# A nanobody against nitrogen regulatory protein P-II, step by step

A phenylalanine on a β-strand was the most distinctive residue of this site on nitrogen regulatory protein P-II from Negativicutes, offering an aromatic face among aliphatic, polar and charged neighbours. All structures and effects described here came from computation, and none was measured experimentally.

Target sequence: MKITKVEIITRASKLEELKQALNDIGVLGMTVSQVFGCGLSKGHTEVYRGKEYDINLVPKIKLETVVCEIPVERVLEVAQKAVRTGNIGDGKIFVYELTDAVRIRTGDRGPEAIMDTK

Starting nanobody sequence: EVQLLESGGGEVQPGGSLRLSCAASGFTLSSYWLSWYRQAPGKQREWVSTILSDGRTTYAESVKGRFTISRDNAKNTLYLQMSSLRAEDTAVYYCATLITEPKGGEPTLKMYWGQGTLVTVKP

Structure prediction before any mutation:
Amino acid sequence: MKITKVEIITRASKLEELKQALNDIGVLGMTVSQVFGCGLSKGHTEVYRGKEYDINLVPKIKLETVVCEIPVERVLEVAQKAVRTGNIGDGKIFVYELTDAVRIRTGDRGPEAIMDTK
Amino acid sequence: EVQLLESGGGEVQPGGSLRLSCAASGFTLSSYWLSWYRQAPGKQREWVSTILSDGRTTYAESVKGRFTISRDNAKNTLYLQMSSLRAEDTAVYYCATLITEPKGGEPTLKMYWGQGTLVTVKP
């Protein structure tokens, strides 16, 4: 059974819709962080002792989850639908195959570290 | 209870100025990132500006140089000073913040919104 990490970077304003959409298909474990998207702004930079660019930091959220039983394609479909506006700034989803996982409390390895055992 | 209440919207002429306020309650404003968003009729809500907990500020390119975000920690209030207003600035303006909430044994982030205040720039 493959262990897949899905990392979603998108607008903070879409966080609640994204969480709900993922919960609806059974994705329960998530980690969310506030991050910046970084890019160079056009113009309005002053040269000081060399080139200087005006770095425009745009607040985003990063949501990470790891799945093994839920099909990754379903996660991608649901996440994309929840956050897509069609405009620049919608963000990206990155998909990673994991070689292993460890539940710190029990030492469970692989898919068992991910599966809900309560 | 976390609450955000915007005020200061109104009608202005092109080139005019307005100052928006957002009164925060239920949390210490200076401990969180605070943002302004806006939503024009028929458009998606878009990010305008953010002030970080350490006081640094960042702006959407469309408003840079014209809008200034600030806060008054003693009054627990966020501000947006808008100047050189244009017709395309017409929108409902919202303040927002992300707050860590306990949920059983695992904290999560939740986005809180105010109810919004309408800014209309006459053509």

Numbering ran sequentially along each chain, without an antibody scheme. In the starting model, the binder's Trp33 (CDR1) and Leu52 (CDR2) met that phenylalanine, target Phe36. CDR3 reached both the target strand at Val32 to Gln34 and the helix carrying Ala12, Glu16 and Lys19. From the binder's framework, Trp47 lay against target Val58 and Pro59, and Tyr37 and Trp113 against target Ser13.

## 1. Leucine 52 to glutamate and serine 53 to proline

Changing the binder's leucine 52 to glutamate and serine 53 to proline made predicted binding far weaker. Leu52 had rested against target Phe36, Ser53 had lacked a steady partner, and the variant could not be placed reliably. A carboxylate is a poor match for an aromatic face, and proline restricts the backbone, so either substitution could have been responsible. The starting design remained the current lead.

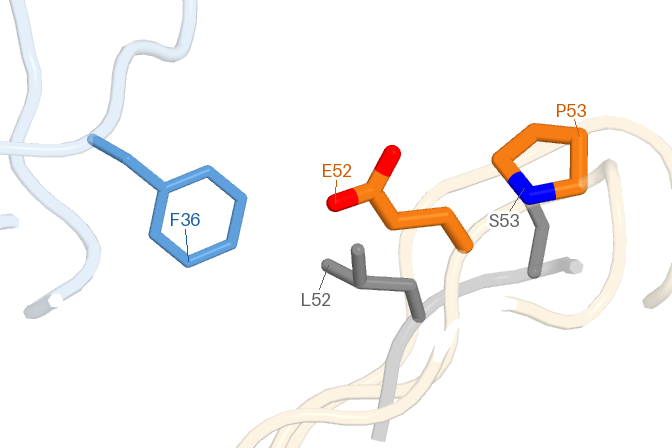
Leucine 52 to glutamate and serine 53 to proline beside target Phe36, with old side chains gray, new ones orange and target residues blue. Only one of the repeated predictions is pictured each time, with dashes for its possible hydrogen bonds; a bond that most other predictions lack is treated as absent in the text.

## 2. Leucine 109 to aspartate

In CDR3, leucine 109 to aspartate was predicted to destabilize the complex severely and was dropped. Leu109 had covered target Val32 and Ser33 and made a backbone hydrogen bond with target Lys19. No dependable binding arrangement emerged with aspartate, probably because a short, charged side chain is costly to bury against a valine.

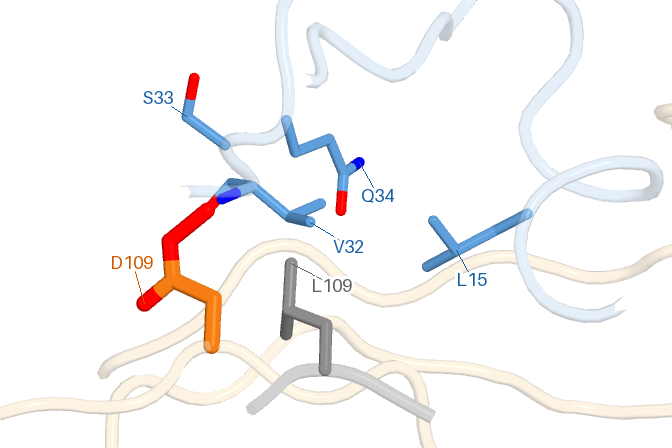
Leucine 109 to aspartate, with target Leu15, Val32, Ser33 and Gln34.

## 3. Serine 53 to proline and glutamate 101 to tyrosine

Together, serine 53 to proline in CDR2 and glutamate 101 to tyrosine in CDR3 were expected to reduce affinity, and neither was kept. The original residues had no consistent target contacts and the variant's placement was uncertain, so contacts did not explain the loss. A change in loop shape was one possibility.

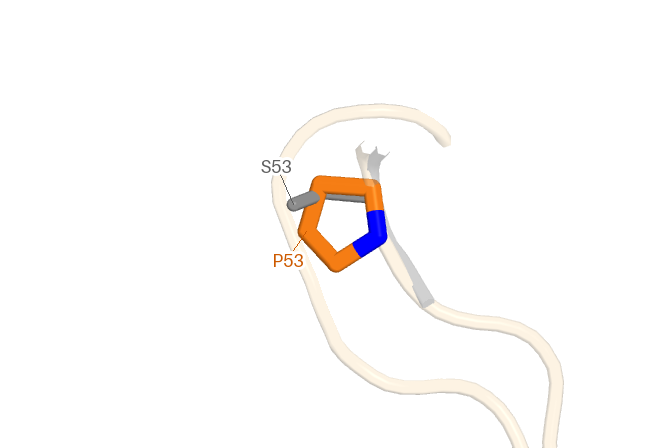
Serine 53 to proline, with no target residue near enough to be drawn.

## 4. Threonine 58 to methionine and methionine 111 to lysine

Predicted binding was much weaker after threonine 58 to methionine and methionine 111 to lysine. The binder's Thr58, in CDR2, had hydrogen-bonded to the backbone of target Leu57. Its Met111, in CDR3, had touched target Ala12 and made a backbone hydrogen bond with target Glu16. The variant found no convincing fit and was discarded. Extra length at 58 or a charge at 111 might have been the cause.

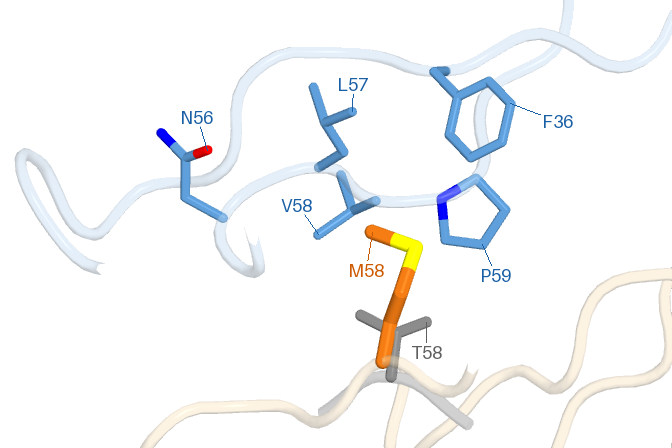
Threonine 58 to methionine, with target Phe36, Asn56, Leu57, Val58 and Pro59.

## 5. Leucine 52 to phenylalanine and threonine 58 to valine

The CDR2 substitutions leucine 52 to phenylalanine and threonine 58 to valine were predicted to diminish binding, so the current lead stood. The model was too uncertain to show what replaced the old contacts with target Phe36 and Leu57. A rigid ring might have crowded Phe36, while valine lacked threonine's hydroxyl; this step could not separate the two.

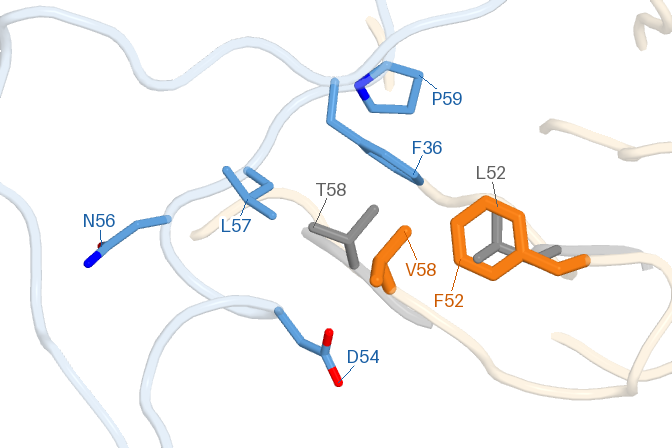
Leucine 52 to phenylalanine and threonine 58 to valine, with target Phe36, Asp54, Asn56, Leu57 and Pro59.

## 6. Leucine 98 to phenylalanine

On its own, leucine 98 to phenylalanine was predicted to destabilize the complex. This CDR3 leucine had sat against target Gln34, whereas the variant had no well-defined position on the target. Both side chains are hydrophobic, which suggested that the trouble lay in size or shape. Leucine stayed.

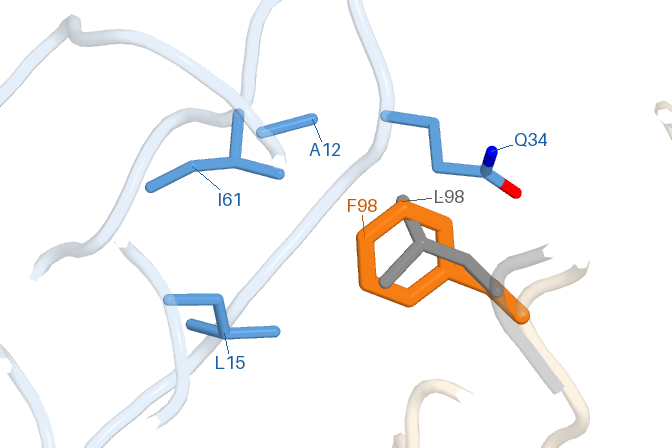
Leucine 98 to phenylalanine, with target Ala12, Leu15, Gln34 and Ile61.

## 7. Threonine 58 to valine and methionine 111 to alanine

Combining threonine 58 to valine with methionine 111 to alanine left predicted binding about the same, and the pair was not adopted. Binder position 58 exchanged its hydrogen bond to target Leu57 for contact with target Phe36. Binder position 111 lost target Ala12 but settled against target Glu16, keeping the backbone hydrogen bond. Either both substitutions were mild or their effects cancelled.

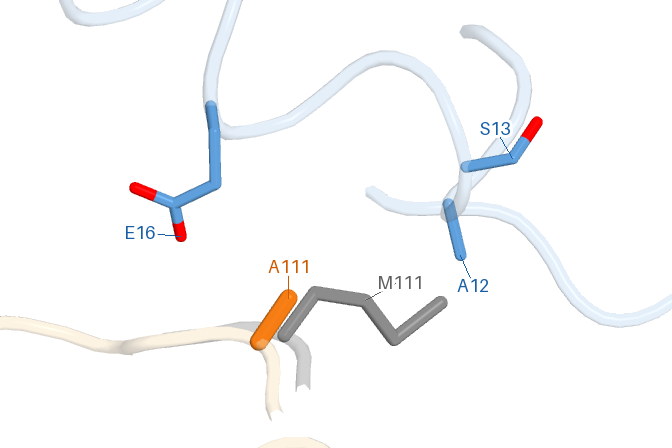
Methionine 111 to alanine, with target Ala12, Ser13 and Glu16.

## 8. Tryptophan 33 to leucine and threonine 50 to lysine

Tryptophan 33 to leucine with threonine 50 to lysine was expected to reduce affinity sharply. The binder's Trp33 had spanned target Gln34 and Phe36, and its Thr50 had just grazed target Pro59. The variant yielded no trustworthy complex and was set aside. Losing the broad indole surface, forcing a long charged chain into the interface, or both could have accounted for this.

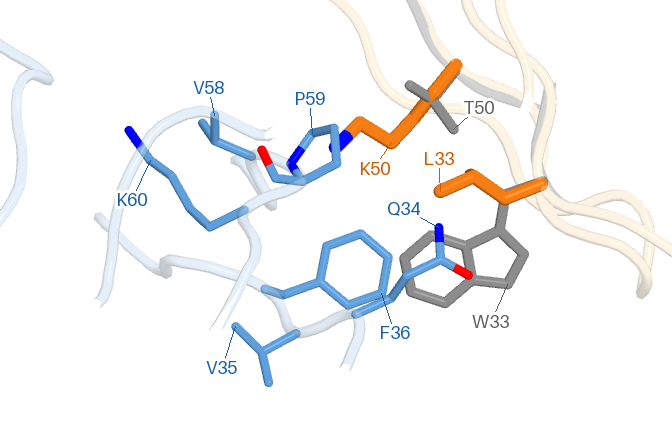
Tryptophan 33 to leucine and threonine 50 to lysine, laid onto the earlier design's pose, with target Gln34, Val35, Phe36, Val58, Pro59 and Lys60.

## 9. Threonine 108 to aspartate

In CDR3, threonine 108 to aspartate was predicted to boost binding. Threonine had only brushed Lys19 on the target helix, whereas aspartate formed a salt bridge with it. The contrast with aspartate at neighbouring position 109 suggested that a charge helped where it met a counter-charge without displacing hydrophobic packing. The Asp108 design became the current lead.

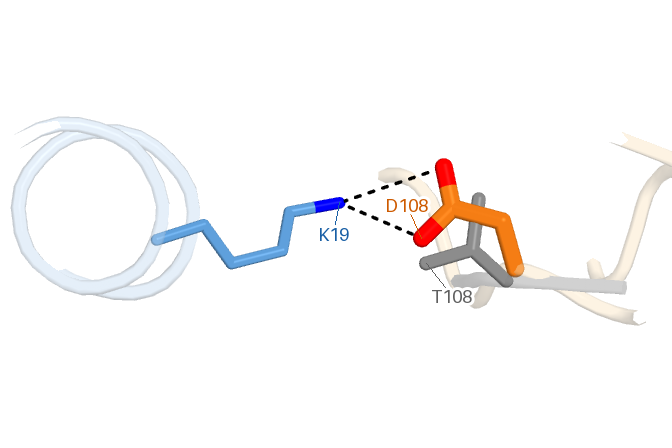
Threonine 108 to aspartate, with target Lys19.

## 10. Threonine 58 to valine

Expected affinity was essentially unchanged by threonine 58 to valine alone, and the binder kept threonine. Contact with target Phe36 again replaced the hydrogen bond to the backbone of target Leu57, apparently an even trade. In hindsight, this made the binder's Phe52 the likelier cause of the loss in step 5.

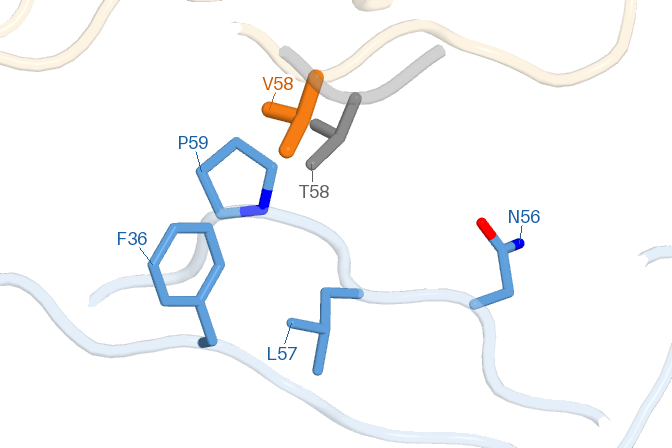
Threonine 58 to valine, with target Phe36, Asn56, Leu57 and Pro59.

## 11. Arginine 56 to serine and isoleucine 99 to valine

With arginine 56 to serine in CDR2 and isoleucine 99 to valine in CDR3, predicted binding was weaker, and the current lead was retained. Neither position engaged the target steadily before or after, so the contacts offered no explanation. These residues might have supported the binder's own loops.

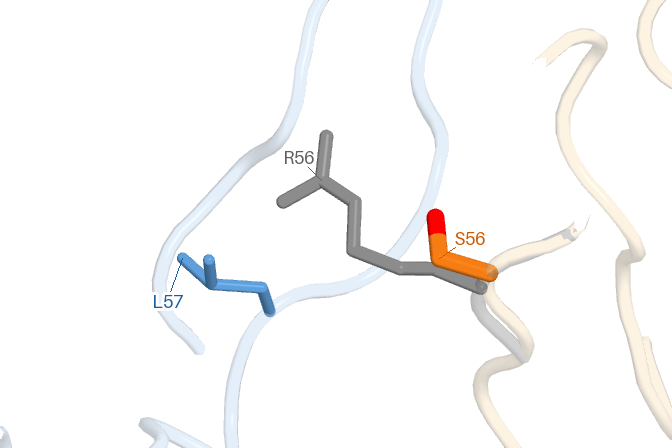
Arginine 56 to serine, with target Leu57.

## 12. Leucine 34 to methionine and leucine 109 to methionine

Changing the binder's leucine 34 to methionine and leucine 109 to methionine was predicted to stabilize the complex. In the current lead, Leu109 had leaned on target Val32; Met109 also reached target Leu15, Ser33 and Gln34, preserving the backbone hydrogen bond with target Lys19. Its longer, flexible chain plausibly fitted better between helix and strand. Binder position 34, in CDR1, had no lasting target contact in either form, though an indirect contribution remained possible. Both methionines were carried forward.

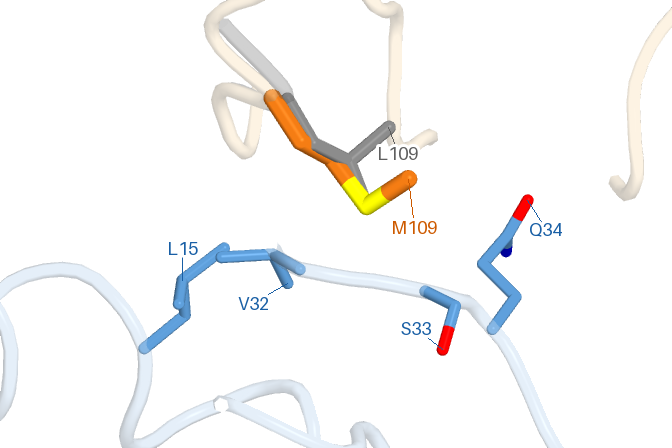
Leucine 109 to methionine, with target Leu15, Val32, Ser33 and Gln34.

## 13. Leucine 52 to tryptophan

Leucine 52 to tryptophan was expected to reduce affinity and was not kept. Tryptophan still met target Phe36, and the binder's Tyr59 even gained a backbone hydrogen bond with target Asn56, so the contacts did not account for the decline. Taken with steps 1 and 5, the result suggested a preference for a medium-sized aliphatic residue here.

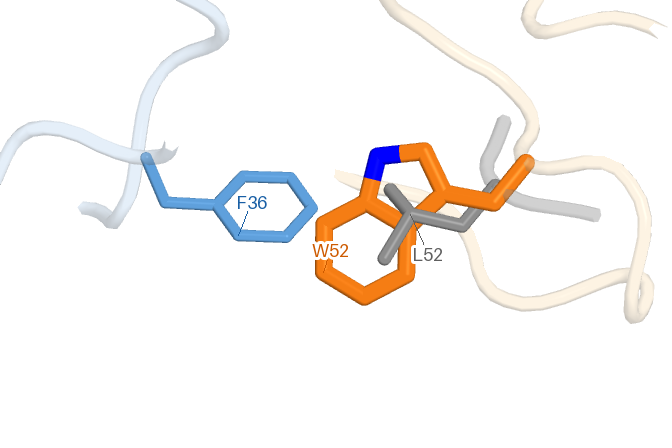
Leucine 52 to tryptophan, with target Phe36.

## 14. Lysine 110 to arginine and methionine 111 to alanine

Together, lysine 110 to arginine and methionine 111 to alanine were expected to enhance affinity, and both entered the current lead. Like the lysine, binder Arg110 only skimmed target Glu16 and Lys19, now adding a faint touch on target Leu15. Binder Ala111 kept the backbone hydrogen bond with Glu16 and nestled against that residue, while binder Leu98 gained contact with Leu15. A smaller side chain may have let CDR3 approach the helix, but alanine had brought no net gain in step 7 and could not be given sole credit.

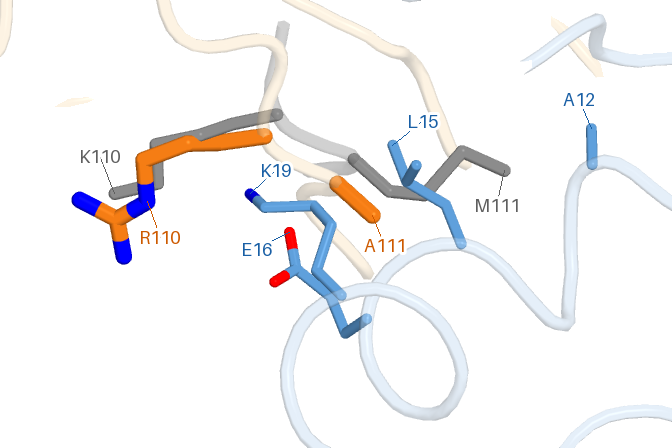
Lysine 110 to arginine and methionine 111 to alanine, with target Ala12, Leu15, Glu16 and Lys19.

## 15. Methionine 109 to leucine and arginine 110 to lysine

Changing methionine 109 to leucine and arginine 110 to lysine was predicted to diminish binding, leaving the current lead in place. Binder Leu109 held on to target Leu15, Val32 and Lys19 but lost target Gln34, while the light contacts at binder position 110 were unchanged. That pointed to methionine's reach, without excluding a role for arginine.

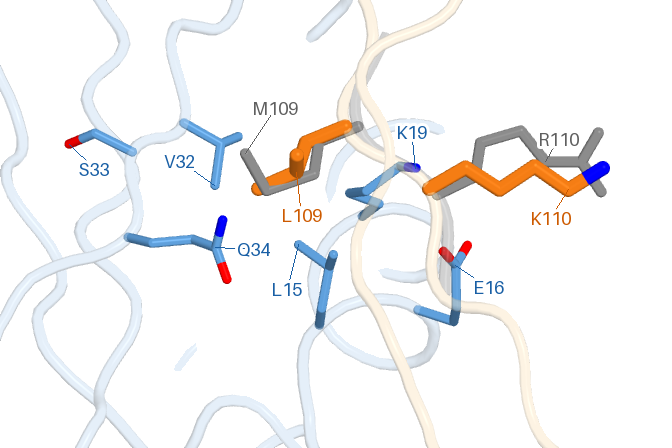
Methionine 109 to leucine and arginine 110 to lysine, with target Leu15, Glu16, Lys19, Val32, Ser33 and Gln34.

## 16. Arginine 56 to lysine and threonine 58 to isoleucine

After arginine 56 to lysine and threonine 58 to isoleucine, predicted binding hardly moved, and neither was adopted. Binder position 56 stayed positive and without a steady partner. Ile58 pressed against target Phe36 and Leu57, which threonine, in the current lead, had touched only lightly along with target Pro59. Added hydrophobic contact here again brought no evident benefit.

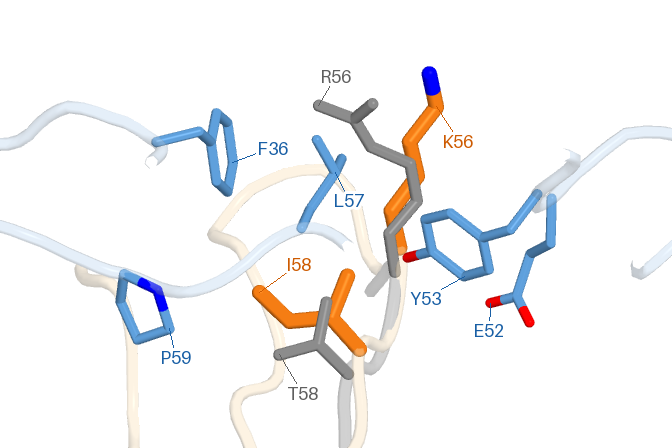
Arginine 56 to lysine and threonine 58 to isoleucine, with target Phe36, Glu52, Tyr53, Leu57 and Pro59.

## 17. Methionine 109 to isoleucine

Methionine 109 to isoleucine made predicted binding far weaker, so the binder kept methionine. Isoleucine retained target Leu15 and Val32 and the backbone hydrogen bond with target Lys19, but missed target Gln34. Leucine had shown the same contacts in step 15 with a smaller penalty, so contacts alone did not explain the size of the drop. Isoleucine's branch next to the backbone may have fitted poorly.

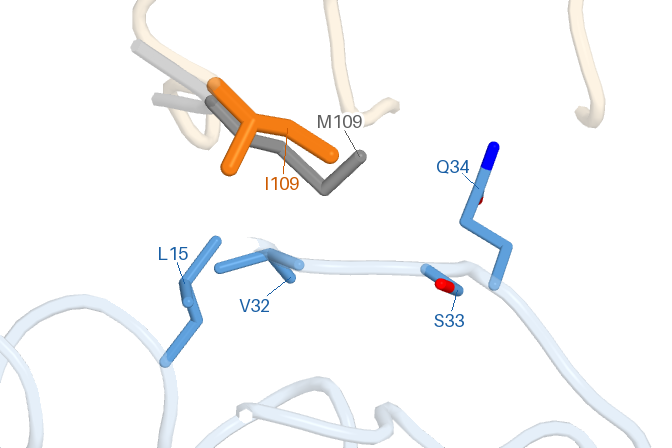
Methionine 109 to isoleucine, with target Leu15, Val32, Ser33 and Gln34.

## What this target wanted from a binder

The best design was the one reached in step 14, carrying Met34, Asp108, Met109, Arg110 and Ala111. Its predicted binding was far stronger than that of the starting nanobody, and its interface was modelled with confidence.

Final nanobody sequence: EVQLLESGGGEVQPGGSLRLSCAASGFTLSSYWMSWYRQAPGKQREWVSTILSDGRTTYAESVKGRFTISRDNAKNTLYLQMSSLRAEDTAVYYCATLITEPKGGEPDMRAYWGQGTLVTVKP

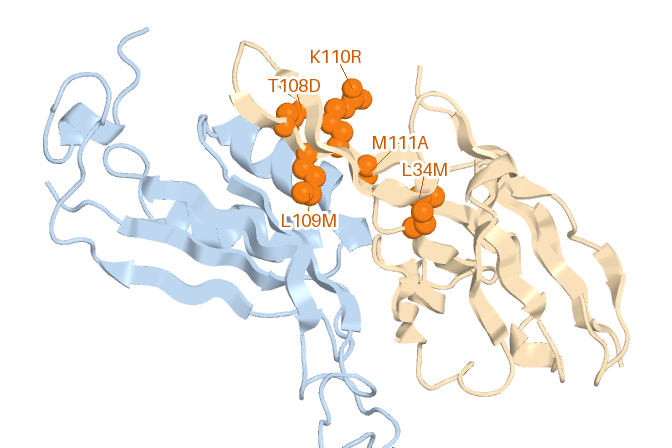
The whole final complex, with the target pale blue, the binder pale orange and side chains that differ from the start as orange spheres.

The predictions favored a CDR3 that served both the target's helix and its strand. That meant an acidic residue at 108 for target Lys19, a long, unbranched methionine at 109 across target Leu15, Val32 and Gln34, and leucine at 98 against target Leu15 and Gln34. Arginine at 110 and a small alanine at 111 were favored as a pair, and the contribution of binder Met34 was never isolated.

Around target Phe36, the predictions favored keeping the binder's broad Trp33, small Thr50 and aliphatic Leu52, while position 58 accepted threonine, valine or isoleucine. The framework contacts of Tyr37, Gln44, Trp47 and Trp113 persisted but were never varied.

The clearest things to avoid, as modelled, were aspartate or isoleucine at binder position 109 and aromatic bulk at 52 or 98. Glutamate at 52, proline at 53, methionine at 58, lysine at 50 or 111, leucine at 33, and serine at 56 with valine at 99 also deserved caution, although each appeared only alongside another substitution.